Side chain by side chain: a minibinder for a PRC-barrel protein

The target is a PRC-barrel domain-containing protein from Berkelbacteria bacterium.

Target sequence: MLIQLDALKGLPVASIDDEARIGVVSDALIHPDTGELVGFWVQPNGWLAPRRALSSSDVVSYDANAIVVRSAESLVNPAEIHAFKLLSARRDRWIGKHVVTESGERLGRVQNVVINTDLEMLAKLYVTSFLPLGTERVIARAEIVNVTQRLITVRGEGSAPAHTHTGVAEHAAA

Starting binder sequence: DLSPDEVLRRIGLDPGSDPEAVRAYYAYARALEAAGGRESDSVVLPLHWAFMMAATKAQRKAWRRLR

Backbone model:
């Protein structure tokens, strides 16, 4: 299933063994380098309860209306999940990164991401710019060729010839 | 520090039945070693995604537990 990151936020967490909603997703942790869905921050029931961590490894299934886990014991202190400890200290997120083509054309910034819940991976980027009107683009994961802390480089438009050929007749015409 | 062959064994990747996933994992593992473990490297990143697409859900979960 493909789902936007914003649609994951606020999604109920349902427990099979408890036969109940045990909290709601407050945020998703996406690996800032690889785009892997590492897990979720979950707000348990109760307005004073501290946020808990849910590893993607403990998710039984994804549904449009809920994330399903075995039991409330799947919600743990974030320090108990090594990846949460390491990655939560990083401040770089996919949302807000600048996007450029391999030729250096600026496409805008990441406004949202789409997650493939079957692969538990980032599948697409929504990229927006000020210029020109209607400059919202969807970038498929396969088009991403490099990721740094603040910048994503994507494959250029598919109509361009290979760069090794740009120094011949076509380059002279440009 | 598991060798690529030991990783394949632990996550249930078999060269006979999963040749695409095995090839994808080896390519990823070699590129990662050459990049000094930098997973955001421009060669490593697409190979990591190719491995994730070729692996089954069970194999992906097993691999993530080893990391």
């Amino acid at each position: 299933m493909l789902i936007q990151l914003d649609a994951l936020k606020g999604l109920p967490v349902a427990s099979i063994d408890d036969e109940a909603r045990i909290g709601v997703v407050s945020d998703a942790l996406i690996h800032p380098d690889t785009g892997e869905l590492v897990g979720f921050w979950v707000q348990p029931n109760g307005w004073l309860a501290p946020r808990r961590a849910l590893s993607s490894s403990d998710v039984v299934s994804y549904d449009a209306n809920a994330i399903v886990v075995r039991s409330a014991e799947s919600l743990v202190n974030p320090a108990e999940i090594h990846a949460f400890k390491l990655l939560s200290a990083r401040r770089d997120r996919w949302i807000g990164k600048h996007v450029v083509t391999e030729s250096g054309e600026r496409l805008g910034r990441v406004q949202n991401v789409v997650i493939n819940t079957d692969l538990e991976m980032l599948a697409k980027l929504y990229v927006t710019s000020f210029l020109p009107l209607g400059t919202e683009r969807v970038i498929a994961r396969a088009e991403i060729v490099n990721v740094t802390q603040r910048l994503i480089t994507v494959r250029g438009e598919g109509s361009a010839p290979a760069h090794t050929h740009t120094g011949v007749a076509e380059h002279a015409a440009a | 520090d598991l060798s690529p062959d030991e990783v394949l064994r632990r996550i249930g990747l078999d060269p006979g039945s999963d040749p695409e996933a095995v090839r994808a994992y080896y390519a990823y593992a070699r590129a990662l070693e050459a990049a000094g473990g930098r997973e955001s490297d421009s060669v490593v990143l697409p190979l990591h995604w190719a491995f994730m697409m070729a692996a089954t859900k069970a194999q992906r979960k097993a691999w993530r537990r080893l990391r």

Every structure and binding verdict here is predicted by computer, and none has been measured.

Met53 to Asn and Arg60 to Leu in the binder: good idea or bad idea for binding? Good idea, predicted affinity rises. The starting binder has no reliable placement on the target, but this one does. Asn53, in the third helix, hydrogen bonds to the target's Arg141 and the backbone of Ala142 and Ile144. Leu60, in the fourth helix, only grazes target residues Leu119, Met121 and Arg141. This step cannot divide the credit, and both replacements enter the working design, the best version so far.

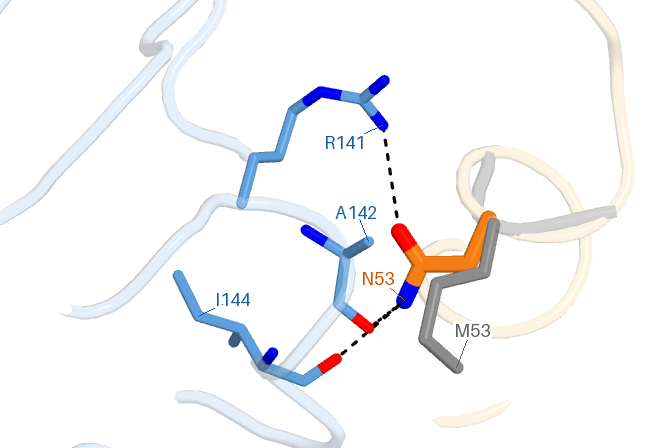
Met53 to Asn, with the old binder overlaid on the new pose: old side chain gray, new one orange, and target residues Arg141, Ala142 and Ile144 blue. In every panel, a dashed line is a polar contact in that particular model; the description keeps to bonds found in a majority of the models.

Would you expect Arg65 to Gln to help this binder engage the target? No, predicted engagement seems unaffected. Neither side chain makes lasting contact from this spot in the fourth helix. The binder's Trp49 picks up a contact with target Asn146, to no clear benefit, so Arg65 stays.

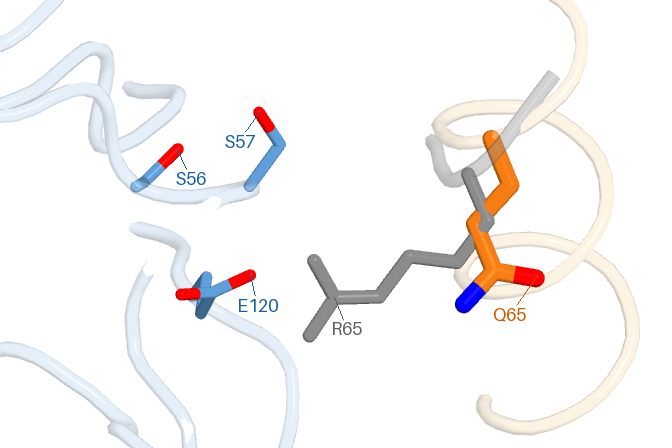
Arg65 to Gln, with target Ser56, Ser57 and Glu120.

Is Asn53 to Ala harmful or helpful to the binder? Harmful, the prediction suggests. Alanine's methyl group cannot make the amide's hydrogen bonds to target Arg141, Ala142 and Ile144, and the binder no longer docks convincingly. Those bonds probably help position the helix, and Asn53 remains.

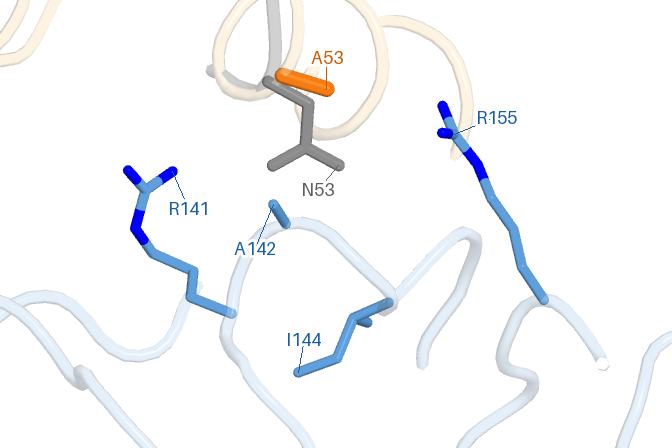
Asn53 to Ala, overlaid on the earlier pose beside target Arg141, Ala142 and Ile144.

Say we engineer Ser42 to Pro into the binder. Gain, loss, or no real change in binding? A predicted gain. Contacts don't explain it, since neither residue steadily touches the target from this loop. Proline restricts the backbone and may steady the approach to the third helix. Pro42 joins the working design.

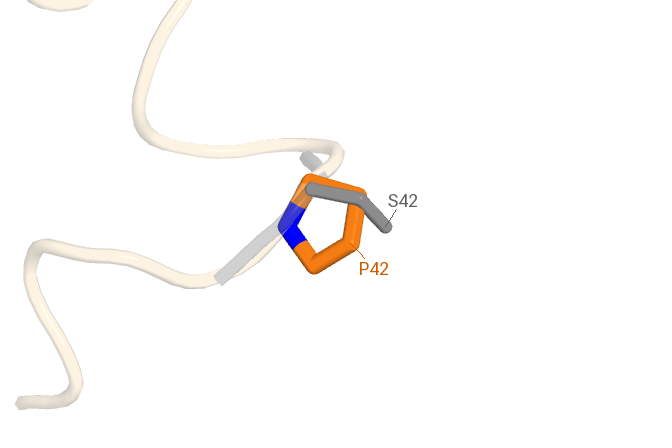
Ser42 to Pro, with no target residue near enough to show.

Met52 to Leu in the binder's third helix: good idea or bad idea? Bad idea; modelled binding drops. Both residues rest against target Met121 and hydrogen bond through their backbone to target Arg141, so the contacts offer no clear cause. Perhaps flexible methionine fits better than branched leucine. Met52 stays.

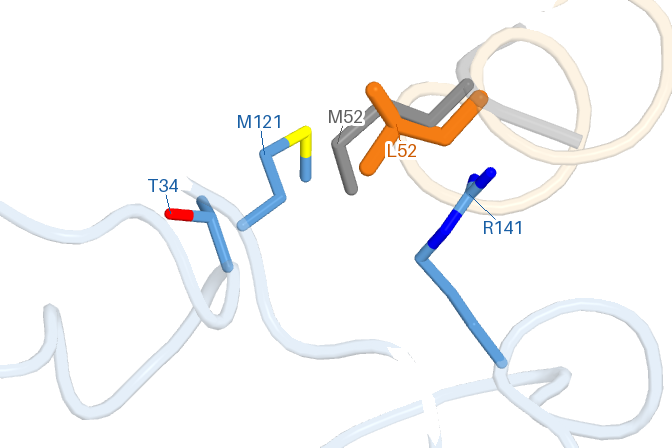
Met52 to Leu, with target Thr34, Met121 and Arg141.

Would you expect Pro46 to Arg to help the binder? No, it is predicted to hinder engagement severely. Pro46, early in the third helix, sits against target Asn146, while the arginine variant finds no dependable binding position. A long, charged side chain may suit this spot poorly, so proline is retained.

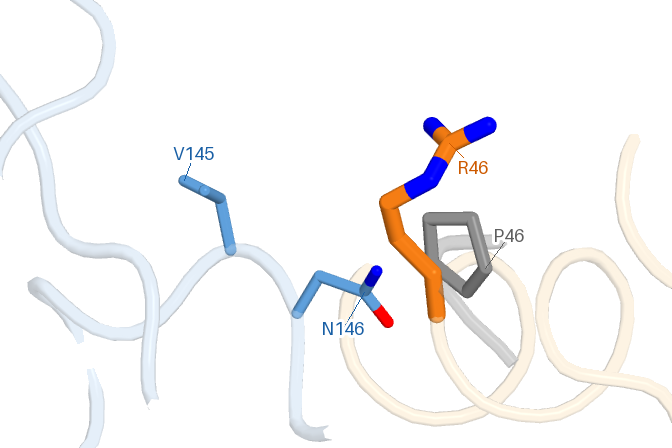
Pro46 to Arg, overlaid on the earlier pose beside target Val145 and Asn146.

Is pairing Trp49 to Gln with Arg65 to Gln harmful or helpful? Very harmful, by prediction, with no credible complex left. Trp49, in the binder's third helix, hydrogen bonds to the target's Asp33 backbone and nestles among its Thr34, Trp94, Arg141, Ile144, Val145 and Val147. Glutamine can donate a hydrogen bond but lacks that broad ring. Since Arg65 to Gln alone makes little difference in the earlier step, losing tryptophan is the likely cause. Neither replacement is kept.

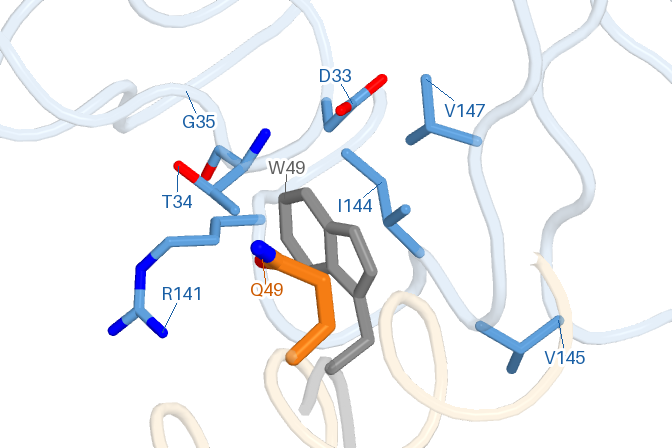
Trp49 to Gln, overlaid on the earlier pose among target Asp33, Thr34, Arg141, Ile144 and Val147.

Say we put Lys57 to His and Leu60 to Phe into the binder's fourth helix. Gain, loss, or no real change? No real change in computed binding. Histidine leans on target Leu119 as lysine does, and phenylalanine reaches target Leu119 and Met121, where leucine now only brushes Arg141. Elsewhere, the binder's Trp49 and Lys61 gain packing, but its Asn53 loses the bond to target Ala142 and its Arg64 loses packing against target Glu36 and Met121. These shifts may cancel out, and the working design is unchanged.

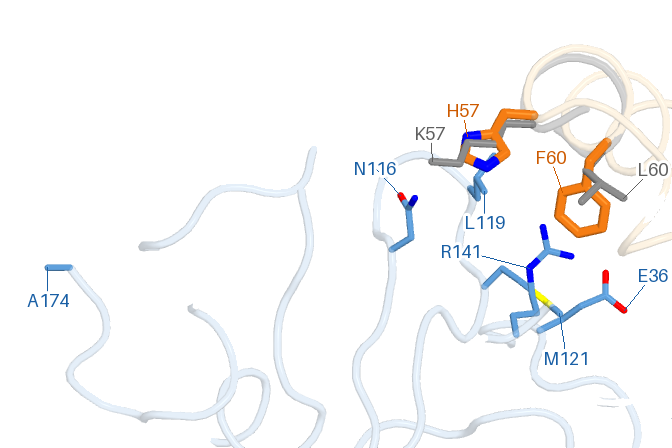
Lys57 to His and Leu60 to Phe, with target Glu36, Leu119, Met121 and Arg141.

Trp49 to Ile with Leu60 to Asp: good idea or bad idea for the binder? Bad idea; predicted binding drops sharply, and the placement becomes uncertain. Isoleucine is hydrophobic, but has neither tryptophan's reach nor its ring NH for bonding to target Asp33. Aspartate meanwhile puts a charge where leucine lightly touches target Arg141. Either could contribute, though tryptophan's extensive contacts make its loss the stronger suspect. Both are discarded.

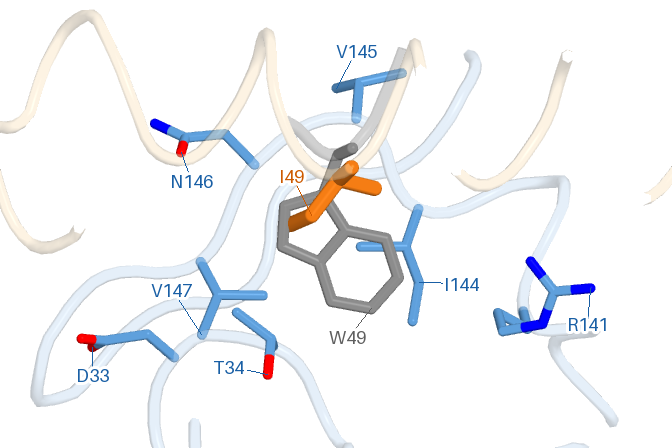
Trp49 to Ile, overlaid on the earlier pose among target Asp33, Thr34, Ile144 and Val147.

Would you expect Leu45 to Trp to help this binder engage? No, the model has it hindering engagement badly. Leu45, in the third helix, lies against target Asp33, and with tryptophan there no trustworthy arrangement emerges. The ring may simply be too bulky, and it is not carried forward.

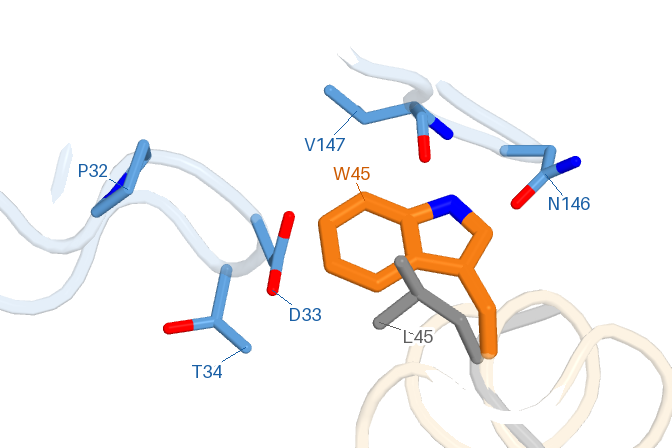
Leu45 to Trp, overlaid on the earlier pose near target Asp33, Thr34 and Val147.

Is the binder's Asn53 to Arg harmful or helpful? Neither, going by the prediction. Arginine gives up the hydrogen bonds to target Arg141 and Ala142 and brings its positive charge near target Arg155. Yet it still touches Ala142 and bonds to the target's Ile144 backbone, which may be why it is tolerated where alanine is not. The working design keeps Asn53.

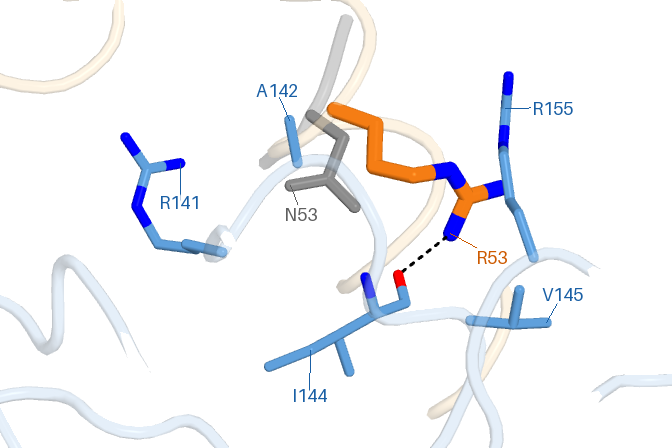
Asn53 to Arg, with target Arg141, Ala142, Ile144 and Arg155.

Say we engineer Leu45 to Val into the binder. Gain, loss, or no real change? A gain in predicted binding. Valine preserves the contact with target Asp33 and adds one with hydrophobic Val147. Set beside the tryptophan result, this suggests that a compact side chain fits more snugly here. Val45 is adopted.

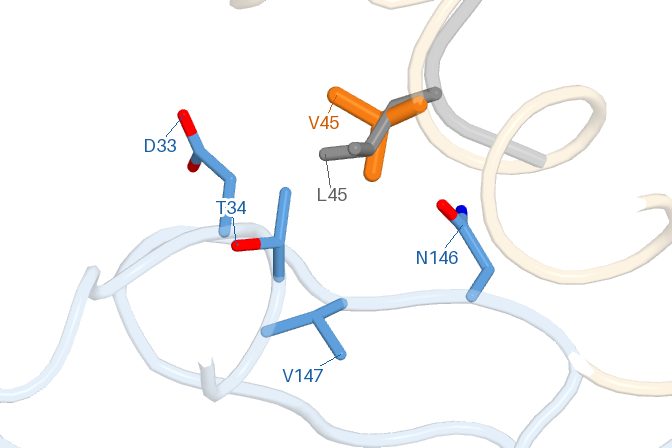
Leu45 to Val, with target Asp33, Thr34, Asn146 and Val147.

Met52 to Ala plus Asn53 to Phe: good idea or bad idea for the binder? Bad idea; expected binding falls steeply, with no well-defined docking. Alanine removes most of a side chain that now touches target Thr34 and Met121, and phenylalanine cannot reproduce asparagine's hydrogen bonds. The damage can't be assigned to just one, and neither is kept.

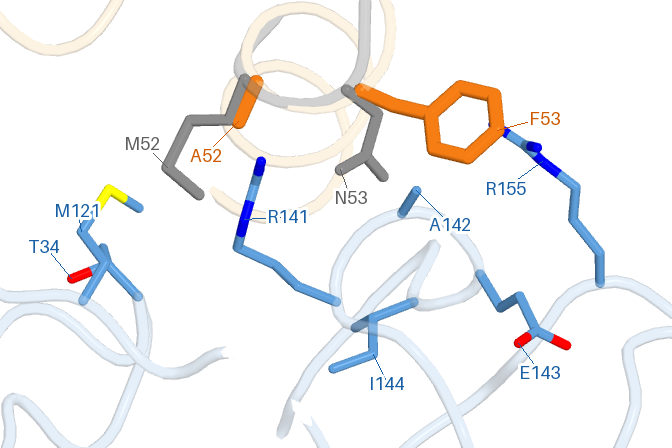
Met52 to Ala and Asn53 to Phe, overlaid on the earlier pose near target Thr34, Met121, Ala142 and Ile144.

Would you expect Ser40 to Val with Lys57 to Phe to help the binder? No, predicted engagement is far worse. In the loop, valine presses on target Asp33, where serine only skims Asp33 and Arg90. Phenylalanine keeps lysine's contact with target Leu119. The binder's His48 gains a hydrogen bond to the backbone of target Thr34, but its Met52 loses touch with that residue, and its Glu39 comes close to target Glu36. Repulsion between those acids may contribute, though the contacts don't fully explain so large a drop. Both replacements are left behind.

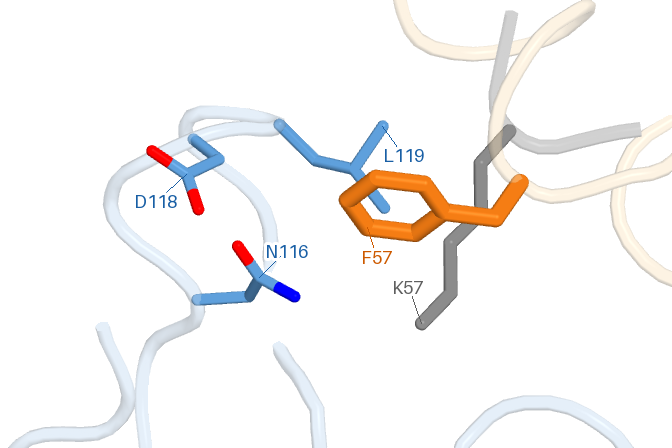
Lys57 to Phe, with target Asn116, Asp118 and Leu119.

Is Gly16 to Asp harmful or helpful? Neither, apparently, in the model. This binder loop position has no consistent contact with the target before or after, so the new charge probably matters little. Gly16 stays.

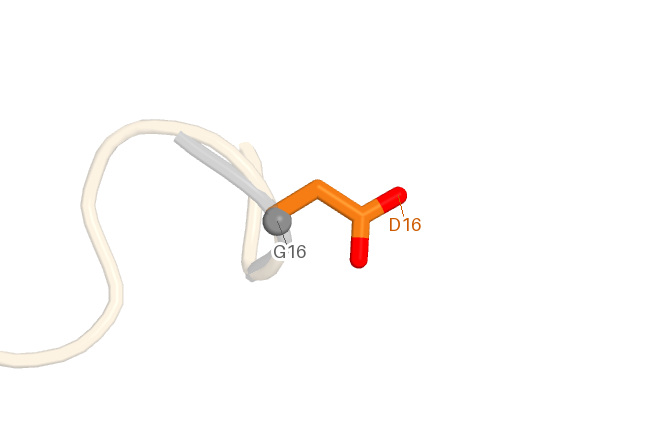
Gly16 to Asp, with the old binder overlaid on the new pose and no target residue close enough to show.

Say we try Pro46 to Glu in the binder. Gain, loss, or no real change? A large predicted loss. Without proline against target Asn146, the binder again lacks a reliable placement. Both charges fare badly here, which points to proline's compact shape or backbone constraint as the useful feature. Pro46 remains.

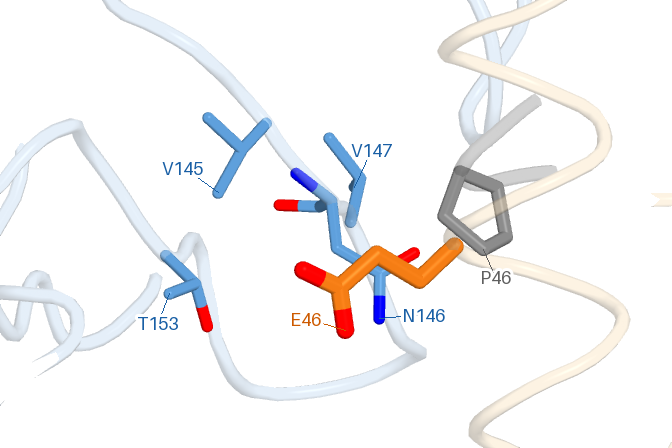
Pro46 to Glu, overlaid on the earlier pose beside target Val145, Asn146 and Val147.

His48 to Thr and Lys57 to Asp: good idea or bad idea for the binder? Good idea, computed affinity rises. Threonine, in the third helix, touches target Thr34 more lightly than histidine does. Aspartate stays against target Leu119 and adds a salt bridge to target Arg141, although the binder's Met52 loses its backbone bond to that arginine. The new charge pair is a plausible cause, but neither replacement is tested alone. Both enter the working design.

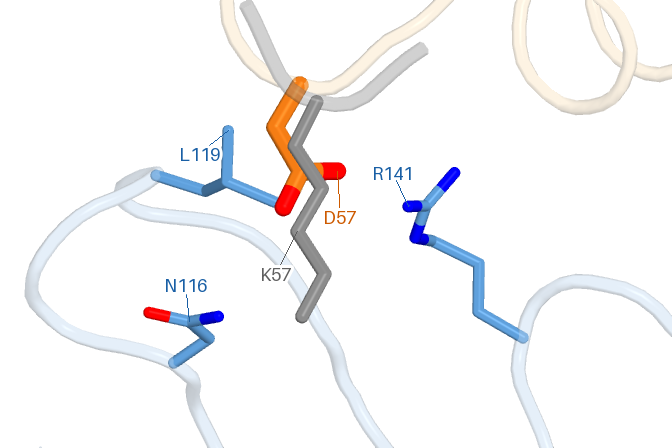
Lys57 to Asp, with target Asn116, Leu119 and Arg141.

That makes the best design overall, with a confidently modelled interface and far better predicted binding than the start. It carries Ser42 to Pro, Leu45 to Val, His48 to Thr, Met53 to Asn, Lys57 to Asp and Arg60 to Leu.

Final binder sequence: DLSPDEVLRRIGLDPGSDPEAVRAYYAYARALEAAGGRESDPVVVPLTWAFMNAATDAQLKAWRRLR

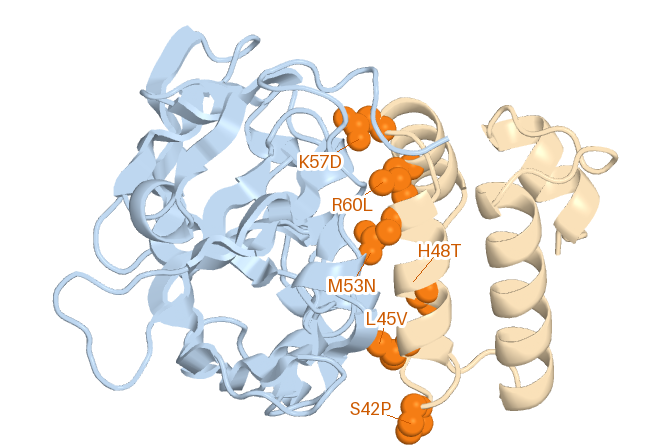
The final complex, with the target pale blue, the binder pale orange and side chains that differ from the start as orange spheres.

For this target, the predictions favor an interface centered on the binder's Trp49, whose large ring covers a partly hydrophobic patch and bonds to the backbone of target Asp33. Around it, they favor compact valine at binder position 45, proline at 46, methionine at 52 and a hydrogen bond donor at 53 that reaches the target's Ile144 backbone. Proline at binder position 42 appears to help without steady contact.

The binder's fourth helix and tail add polar contacts. Asp57 pairs with target Arg141, Lys61 bonds to the backbone of target Asp118, Arg64 pairs with target Glu36 and Glu120, and Arg67 also pairs with Glu36, though binder positions 61, 64 and 67 are never varied. The predictions argue against giving the binder a bulky ring at 45, long charged residues at 46, leucine at 52 or nonpolar side chains at 53, and against giving up its tryptophan at 49.